Design review of a minibinder against an archaeal metal-dependent transcriptional regulator

The starting design was a 64-residue minibinder, modelled against a metal-dependent transcriptional regulator from a Candidatus Bathyarchaeota archaeon. All structures and binding outcomes described here were computed, and none was measured.

Target sequence, possibly one domain of the protein: MHISIVEEEYLESIWKLERKYGLAKTTDLAKMLNVTLGTVSKMVKILEKKKFIIHEYHKGVKLTSKGVEVAIDVVRRHRLSERLLTDLLQVDWCKAHDEACRLEHGLSKYVTDLIEKALKNPNTCPHGNPIPKPNGELDEIPCIQLSNLSLGDTGVIVNITDESFNILKYAKDIGLTPGSILKVIDKIPFDNLLIIDINGITRTLGPTITSSINVRKMIT

Starting binder sequence: MSRDDERERRRIHREADQNVDDSIRAGDDDITADEFFYDADYPLDDPYLRRLYERLKRWQERRR

In silico complex, binder last:
């Protein structure tokens, strides 16, 4: 059975939302994919008929085992494409996600595995997100959202999960990249603001950026 | 109702408004208003969301 490019994009997006929130709301899918909610509802019916998702009315959707297999394969192709583009072709780190989206759907399993070997088996994409193994295994990275660090905590940036150009550009400009170390100087609950020290510079971060970045809390 | 609940309700109302308008503009008439609101988790016991539901339903009925 053939799986369309659009179907692959939906399954990948559902996978990301399910990992972040426990399920994928159709309203979040519409925003992420930049399509109407009616378009999402139509595709959800198709994917459910093909047994890729479970449609939970009044809650959203989740992937079946069959849907996860497809989504993980797309994610693997995507993240290896990002590495190819940045490491070999010198594509801008902030543009790698969007360019990989154009490339990934044309990759066979055969070529994808060869790309991985040529890149010397990278573990993560350029934005710190883990690359699924050929057998579909995904190594979980222990981490929390940056928004959940407490006052006085020090954290190491693990990954950036919202890979839109604007988020990546902002993150790069202020040094919020994988491996960077930051300290929480203050939290301002009224506006959900986080004040951090990163690279010796004080920065104020809003919830859009702090919910898009995962960190590992440093002990001591 | 807490301030956070009221803020979230207003956000949902704006989101639903935009989503209904976008679907009407796009001509999305092959999904029923029931399916649309169920998929979005927009409860019909909210009077504002019910009015949006009725608007979408009437628009779809006029096209057929």
């Amino acid at each position: 059975m053939h799986i369309s490019i659009v179907e692959e994009e939906y399954l990948e997006s559902i996978w990301k939302l399910e990992r972040k929130y426990g399920l994928a709301k159709t309203t979040d899918l519409a925003k992420m994919l930049n399509v109407t909610l009616g378009t999402v509802s139509k595709m959800v019916k198709i994917l459910e008929k093909k047994k890729f998702i479970i449609h939970e009315y009044h809650k959203g959707v989740k992937l079946t085992s069959k849907g996860v297999e497809v989504a993980i394969d797309v994610v693997r192709r995507h993240r290896l494409s990002e590495r190819l583009l940045t490491d070999l072709l010198q594509v801008d780190w902030c543009k790698a996600h969007d360019e990989a989206c154009r490339l990934e759907h044309g990759l066979s399993k055969y070529v994808t595995d060869l790309i991985e070997k040529a890149l010397k088996n990278p573990n993560t994409c350029p934005h710190g997100n883990p690359i699924p193994k050929p057998n579909g295994e995904l190594d979980e990275i222990p981490c929390i959202q940056l928004s959940n660090l407490s006052l006085g905590d020090t954290g190491v940036i693990v990954n950036i999960t919202d890979e839109s150009f604007n988020i990546l550009k902002y993150a790069k400009d202020i040094g919020l990249t994988p491996g960077s170390i930051l300290k929480v100087i203050d939290k301002i609950p009224f506006d959900n603001l986080l004040i951090i020290d990163i690279n010796g510079i004080t920065r104020t971060l809003g919830p859009t950026i702090t919910s898009s970045i995962n960190v590992r809390k440093m002990i001591t | 109702m807490s301030r956070d609940d009221e803020r979230e309700r207003r956000r949902i109302h704006r989101e639903a408004d935009q989503n209904v308008d976008d679907s009407i503009r796009a001509g999305d008439d092959d999904i029923t208003a029931d399916e649309f609101f169920y998929d979005a988790d927009y409860p019909l016991d909210d009077p504002y969301l019910r009015r949006l539901y009725e608007r979408l339903k009437r628009w779809q009925e006029r096209r057929r």

The binder met the target with two helices and their adjoining loops. From its first helix, Glu15 formed a salt bridge with target Lys31, Asn19 rested on target Leu37, and Ser23 hydrogen-bonded to the backbone of target Gly38. In the following loop, Asp30 paired with target Lys42, and Ile31 lay against target Ser41 and Lys42. From the second helix, Phe36 covered target Leu37 and Gly38, while Asp39 hydrogen-bonded to target Thr26, Ser41 and His55.

Mutant 1. The mutation p.Glu35Lys ranked about level with the starting design and was not kept. Glu35, in the binder's second helix, had formed a salt bridge with target Lys45, whereas the lysine only brushed target Ser41 and His55. Since even a charge reversal was tolerated, that bridge probably contributed little.

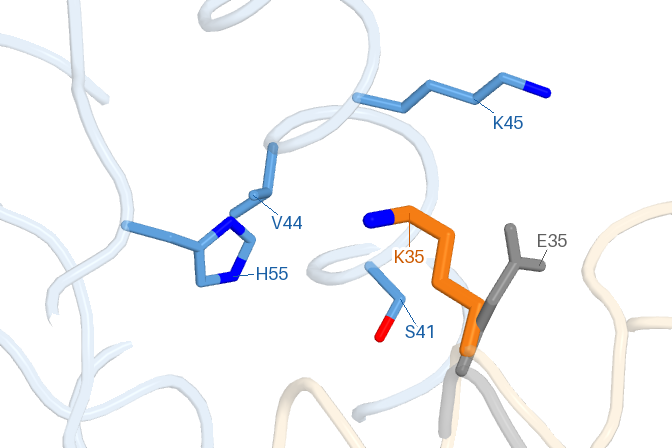
The p.Glu35Lys mutation beside target Ser41, Val44, Lys45 and His55, with the old side chain in gray, the new one in orange and target residues in blue. The close-ups each come from a single predicted structure, whose polar contacts are dashed; the text counts only contacts that most of the models share.

Mutant 2. With p.Arg11Gln, predicted binding was essentially unchanged, and the starting design remained the running best. Arg11, in the first helix, had sat near the like charge of target Lys31. The neutral glutamine made no lasting contact, which suggests that the possible repulsion had cost little.

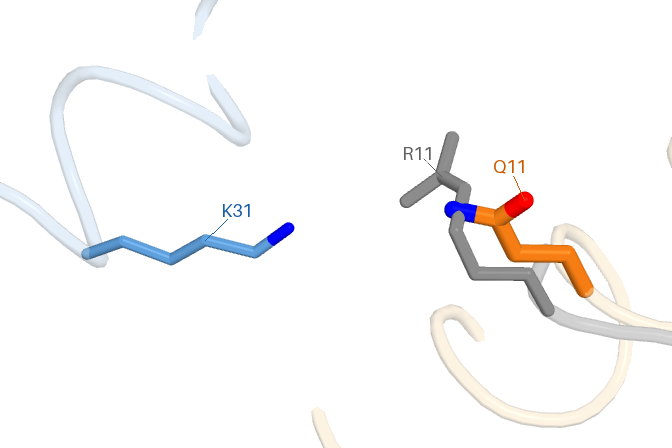
The p.Arg11Gln mutation with target Lys31.

Mutant 3. The loop mutation p.Ile31Glu ranked far worse. Isoleucine had packed against target Ser41 and Lys42, and with glutamate the binder could not be placed with confidence. Despite the nearby lysine, this spot seemed to need nonpolar packing, perhaps because a carboxylate is costly to shield from water.

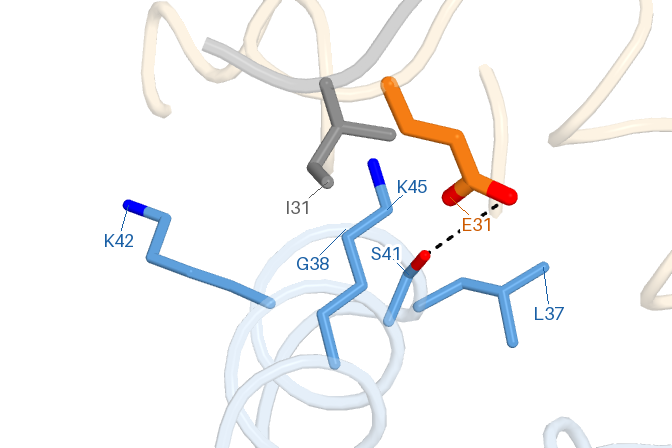
The p.Ile31Glu mutation among target Leu37, Gly38, Ser41, Lys42 and Lys45.

Mutant 4. Predicted binding was weaker with p.Glu15Asn. The binder's glutamate had rested on target Thr27 and paired with target Lys31, but the mutant gave no reliable pose. Asparagine is shorter and uncharged, so lost reach, lost charge or both may have been responsible.

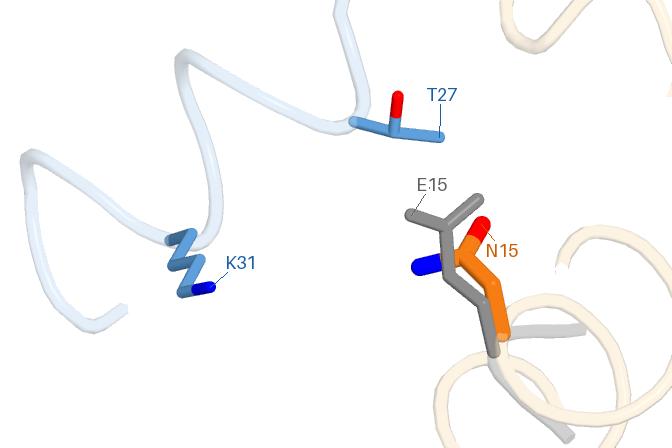
The p.Glu15Asn mutation with target Thr27 and Lys31.

Mutant 5. The mutation p.Asp30Glu ranked far better and became the running best. Both acids packed against target Lys42 from the binder's loop, though only aspartate showed a salt bridge in this comparison. Binder Asp28 shifted its packing from target Gly38 to Thr36, and binder Ser23 lost its hydrogen bond. The extra methylene may have let the loop settle more comfortably, but the contacts did not explain so large a gain.

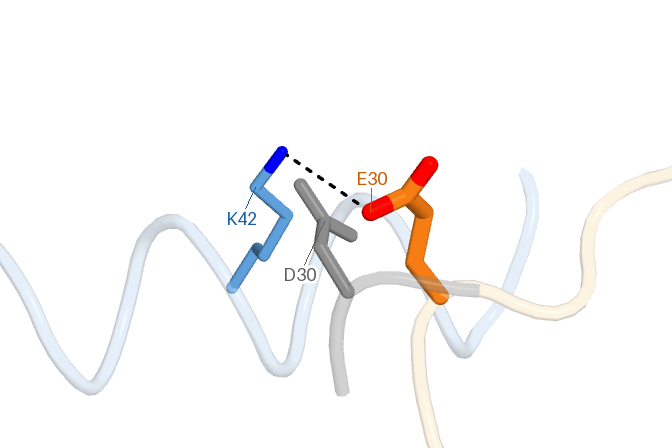
The p.Asp30Glu mutation with target Lys42.

Mutant 6. Introducing p.Tyr42Trp made predicted binding much weaker, so it was set aside. Tyr42, in the loop after the second helix, had packed on target Thr27. The larger indole also reached target Leu37, and binder Glu15 gained a hydrogen bond to Thr27. These apparently helpful contacts left the drop unexplained.

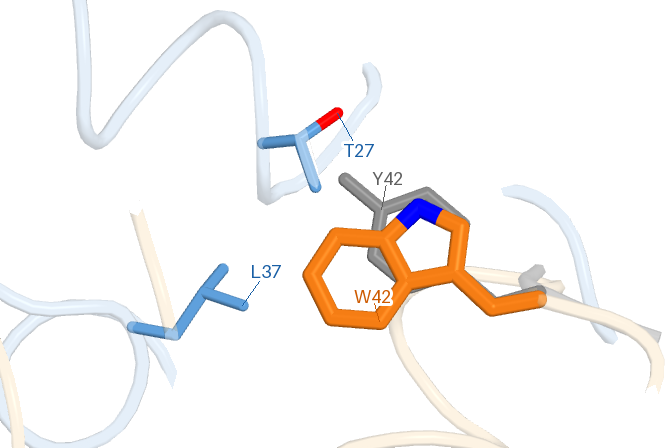
The p.Tyr42Trp mutation with target Thr27 and Leu37.

Mutant 7. The mutant carrying p.Asp41Gly ranked far below the running best. This loop aspartate had only grazed target His58 and Lys59, and the glycine grazed target Lys25 instead. The pose shifted, and binder Glu15 lost its packing on target Thr27. Glycine's flexibility may have unsettled the loop in this particular sequence.

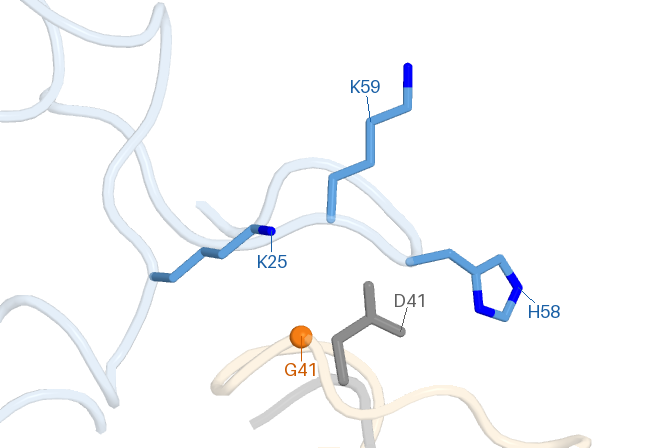
The p.Asp41Gly mutation with target Lys25, His58 and Lys59.

Mutant 8. Together, p.Ser23Asn, p.Ile31Val, p.Asp39Tyr and p.Asp41Gly ranked better, and all were carried forward. Binder Asp39 had hydrogen-bonded to target Ser41. Its replacement, tyrosine, kept the backbone hydrogen bond to target Thr26, lay across Ser41, Val44, Lys45 and His55, and hydrogen-bonded to Glu48. A broad ring with a polar tip suits such a mixed surface.

Binder Asn23 reached the backbone of target Gly38, where serine had only skimmed Thr36. Val31 packed on target Ser41 and Lys42, where isoleucine had been on Gly38 and Ser41, and Gly41 stayed marginal. Binder Asp28 also gained a hydrogen bond to target Thr39. Tyr39 was a plausible contributor, but no mutation could be credited alone, and the set included one that had been harmful by itself.

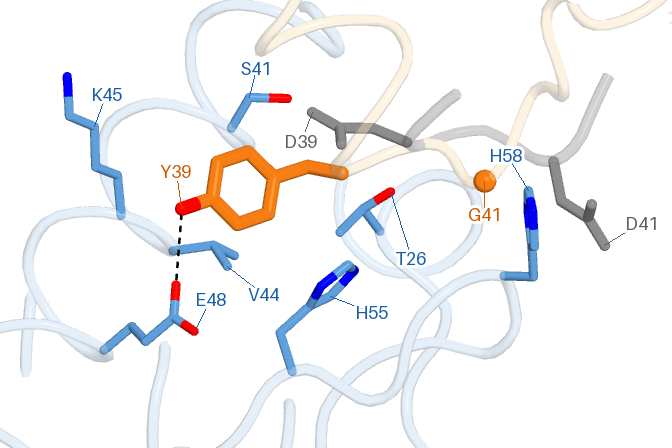
The p.Asp39Tyr and p.Asp41Gly mutations with target Thr26, Ser41, Val44, Lys45, Glu48, His55 and His58.

Mutant 9. With p.Val31Lys, predicted binding was far weaker. Valine had nestled against target Ser41 and Lys42, while lysine left the pose uncertain. Repulsion from Lys42 was possible, but glutamate had also failed here, so the simpler inference was that long, charged side chains of either sign fit poorly.

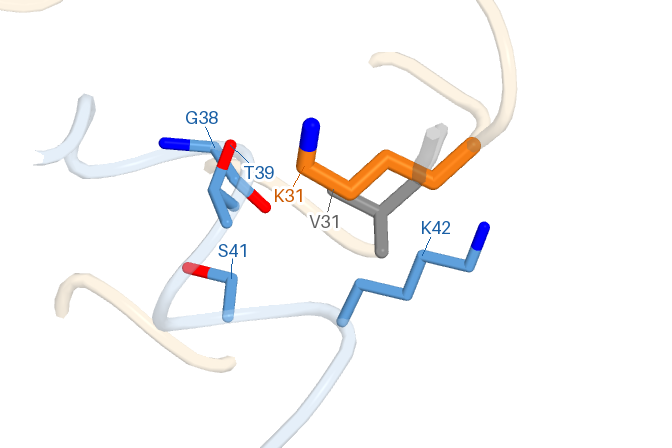
The p.Val31Lys mutation with target Gly38, Thr39, Ser41 and Lys42.

Mutant 10. The combination of p.Glu30Gly, p.Val31Ile, p.Glu35Gln and p.Gly41Ala ranked much worse. In the running best, binder Glu30 and Glu35 formed salt bridges with target Lys42 and Lys45, and their replacements hardly reached those lysines. Ile31 added packing on target Gly38, and Ala41 settled against target His58. Because isoleucine at 31 and the loss of Glu35 had been tolerated earlier, p.Glu30Gly was the likeliest cause, though it was not isolated.

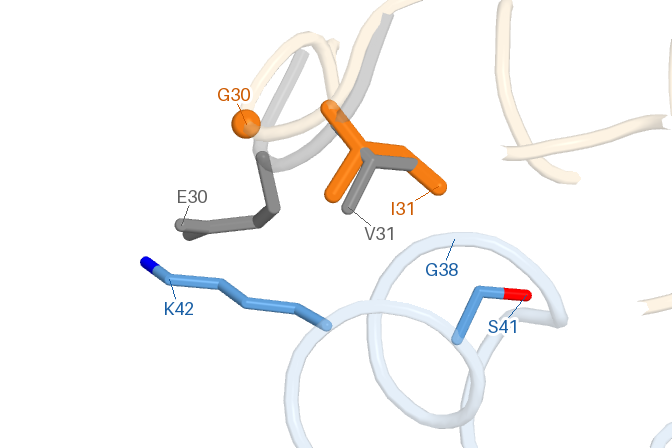
The p.Val31Ile and p.Glu30Gly mutations with target Gly38, Ser41 and Lys42.

Mutant 11. Combining p.Glu15Lys, p.Glu30Ala, p.Phe36Tyr and p.Tyr42Asp gave far weaker predicted binding. No dependable pose emerged. Binder Glu15 had packed on target Thr27, Glu30 had paired with target Lys42, Phe36 had covered target Leu37 and Gly38, and Tyr42 had lightly touched target Thr27 and Leu37. Removing the acids or adding polarity near Leu37 could each have hurt, and the effects could not be separated.

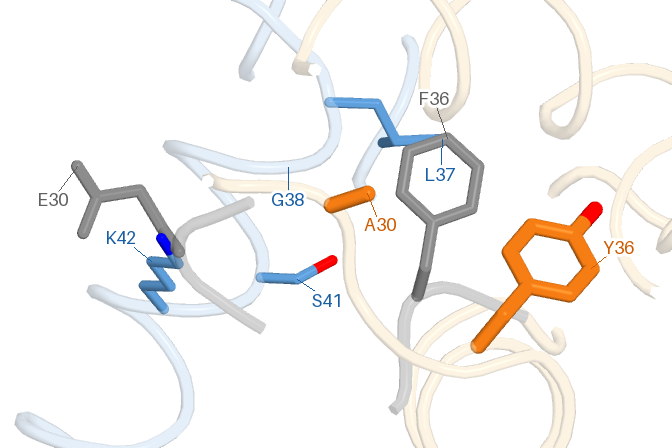
The p.Phe36Tyr and p.Glu30Ala mutations with target Leu37, Gly38, Ser41 and Lys42.

Mutant 12. The mutation p.Tyr38Ala ranked worse. From the second helix, tyrosine had hydrogen-bonded to target His55 and packed against His55 and Tyr57. Alanine made only glancing contact with target His55 and His58, suggesting that the ring, its hydrogen bond or both had helped hold this edge of the interface.

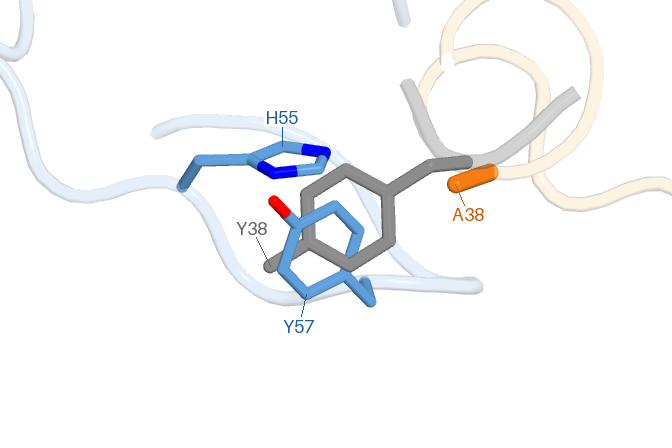
The p.Tyr38Ala mutation with target His55 and Tyr57.

Mutant 13. Predicted binding was much weaker when p.Asn23His, p.Val31Met, p.Phe36Pro and p.Tyr39Gln were made together. The binder had no well-defined placement. The mutations replaced its hydrogen-bond partner for target Gly38, its compact contact with target Ser41 and Lys42, and the rings over target Leu37 and Val44. Proline could also have distorted the second helix, but no single cause was established.

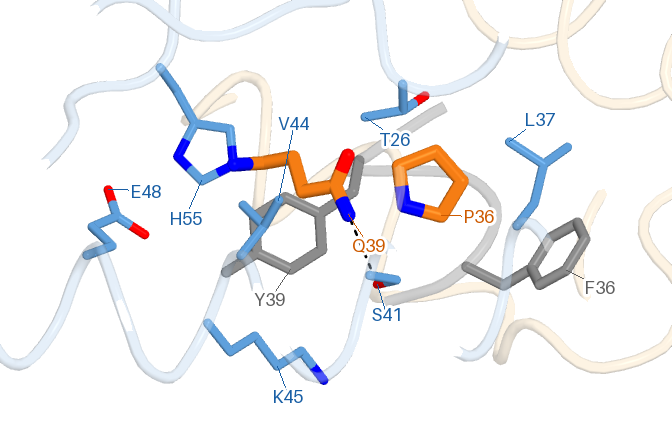
The p.Tyr39Gln and p.Phe36Pro mutations with target Thr26, Leu37, Ser41, Val44, Lys45, Glu48 and His55.

Mutant 14. The pair p.Glu30Gln and p.Tyr39Val ranked far worse. Binder Gln30 still packed on target Lys42, trading the salt bridge for hydrogen bonds to target Thr39 and Lys42. Binder Val39 kept the backbone bond to target Thr26 and packed on Thr26, Ser41 and His55, but fell short of Val44, Lys45 and Glu48. Either the lost charge or the lost reach could have accounted for the decline.

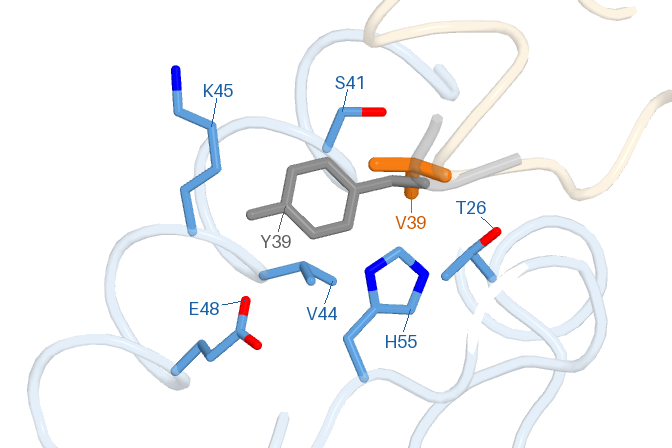
The p.Tyr39Val mutation with target Thr26, Ser41, Val44, Lys45, Glu48 and His55.

Mutant 15. With p.Asp22Arg and p.Tyr42Trp, predicted binding was stronger, and both entered the running best. Binder Trp42 packed against target Thr27 and Leu37, which tyrosine had by then only brushed, and binder Tyr39 gained a backbone hydrogen bond to target His55. Arg22, in the first helix, scarcely touched target Thr36, just like the aspartate before it. Tryptophan had made the same contacts in mutant 6 and fared far worse, so the gain presumably involved Arg22, the mutations adopted in mutant 8, or both.

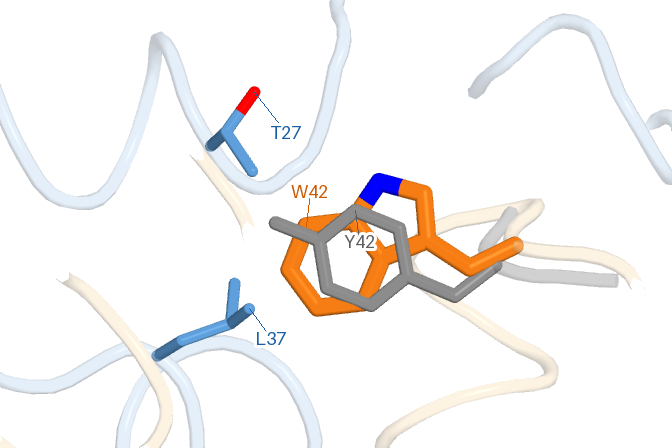
The p.Tyr42Trp mutation with target Thr27 and Leu37.

Mutant 16. The mutation p.Asn23Pro ranked far worse. Asparagine's hydrogen bond to the backbone of target Gly38 disappeared, and proline made no stable contact. Binder Asp28 also lost its packing on Gly38 and its bond to the backbone of target Thr39. Proline may have disturbed the end of the first helix and displaced the following loop.

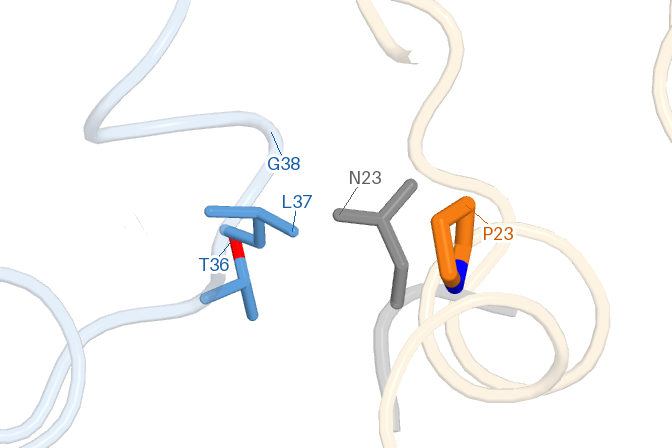
The p.Asn23Pro mutation with target Thr36, Leu37 and Gly38.

Mutant 17. Predicted binding was far weaker with p.Ala40Phe. Alanine, in the second helix, had sat in light contact with target Thr26 and Leu37, and phenylalanine yielded no trustworthy pose. There was probably too little room for a ring.

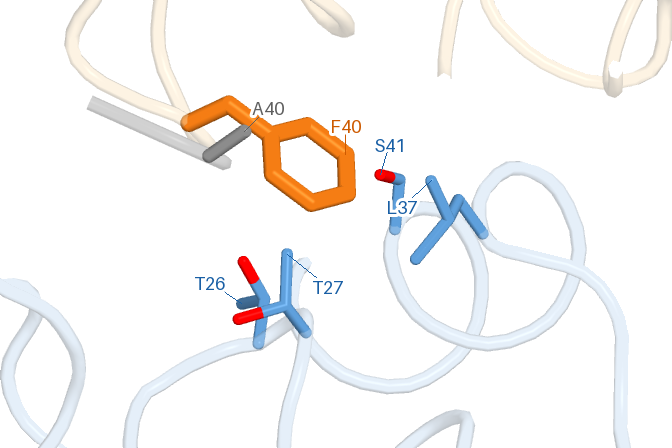
The p.Ala40Phe mutation with target Thr26, Thr27, Leu37 and Ser41.

The best design overall was mutant 15, which ranked far better than the start and had a confidently predicted interface. It carried p.Asp22Arg, p.Ser23Asn, p.Asp30Glu, p.Ile31Val, p.Asp39Tyr, p.Asp41Gly and p.Tyr42Trp.

Final binder sequence: MSRDDERERRRIHREADQNVDRNIRAGDDEVTADEFFYYAGWPLDDPYLRRLYERLKRWQERRR

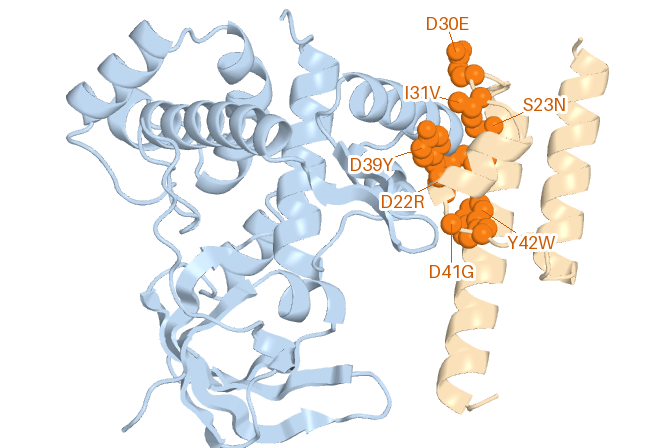
The whole final complex, with the target in pale blue, the binder in pale orange and side chains that differ from the start as orange spheres.

The predictions favored a binder that gripped the target helix running from Leu37 to Glu48 and extended to Thr27 and His55. Beside target Lys42, they favored glutamate at binder position 30, the only mutation to improve the ranking alone, and a branched nonpolar residue, valine or isoleucine, at 31. Tyrosine at 38 was preferred to alanine against target His55 and Tyr57, and glutamate at 15 to asparagine beside target Thr27. The best design also had Tyr39 reaching toward target Glu48, Phe36 over target Leu37 and Gly38, and Asn23 and Asp28 hydrogen-bonding around target Thr36 to Thr39, although their individual contributions were not established.

The predictions argued against either charge at binder position 31, proline at 23 and a bulky ring at 40, while positions 11 and 35 tolerated the substitutions tried alone. Gly41 and Trp42 each ranked far worse as a single mutation and were favored only in combination, so they would need reassessing in any new sequence.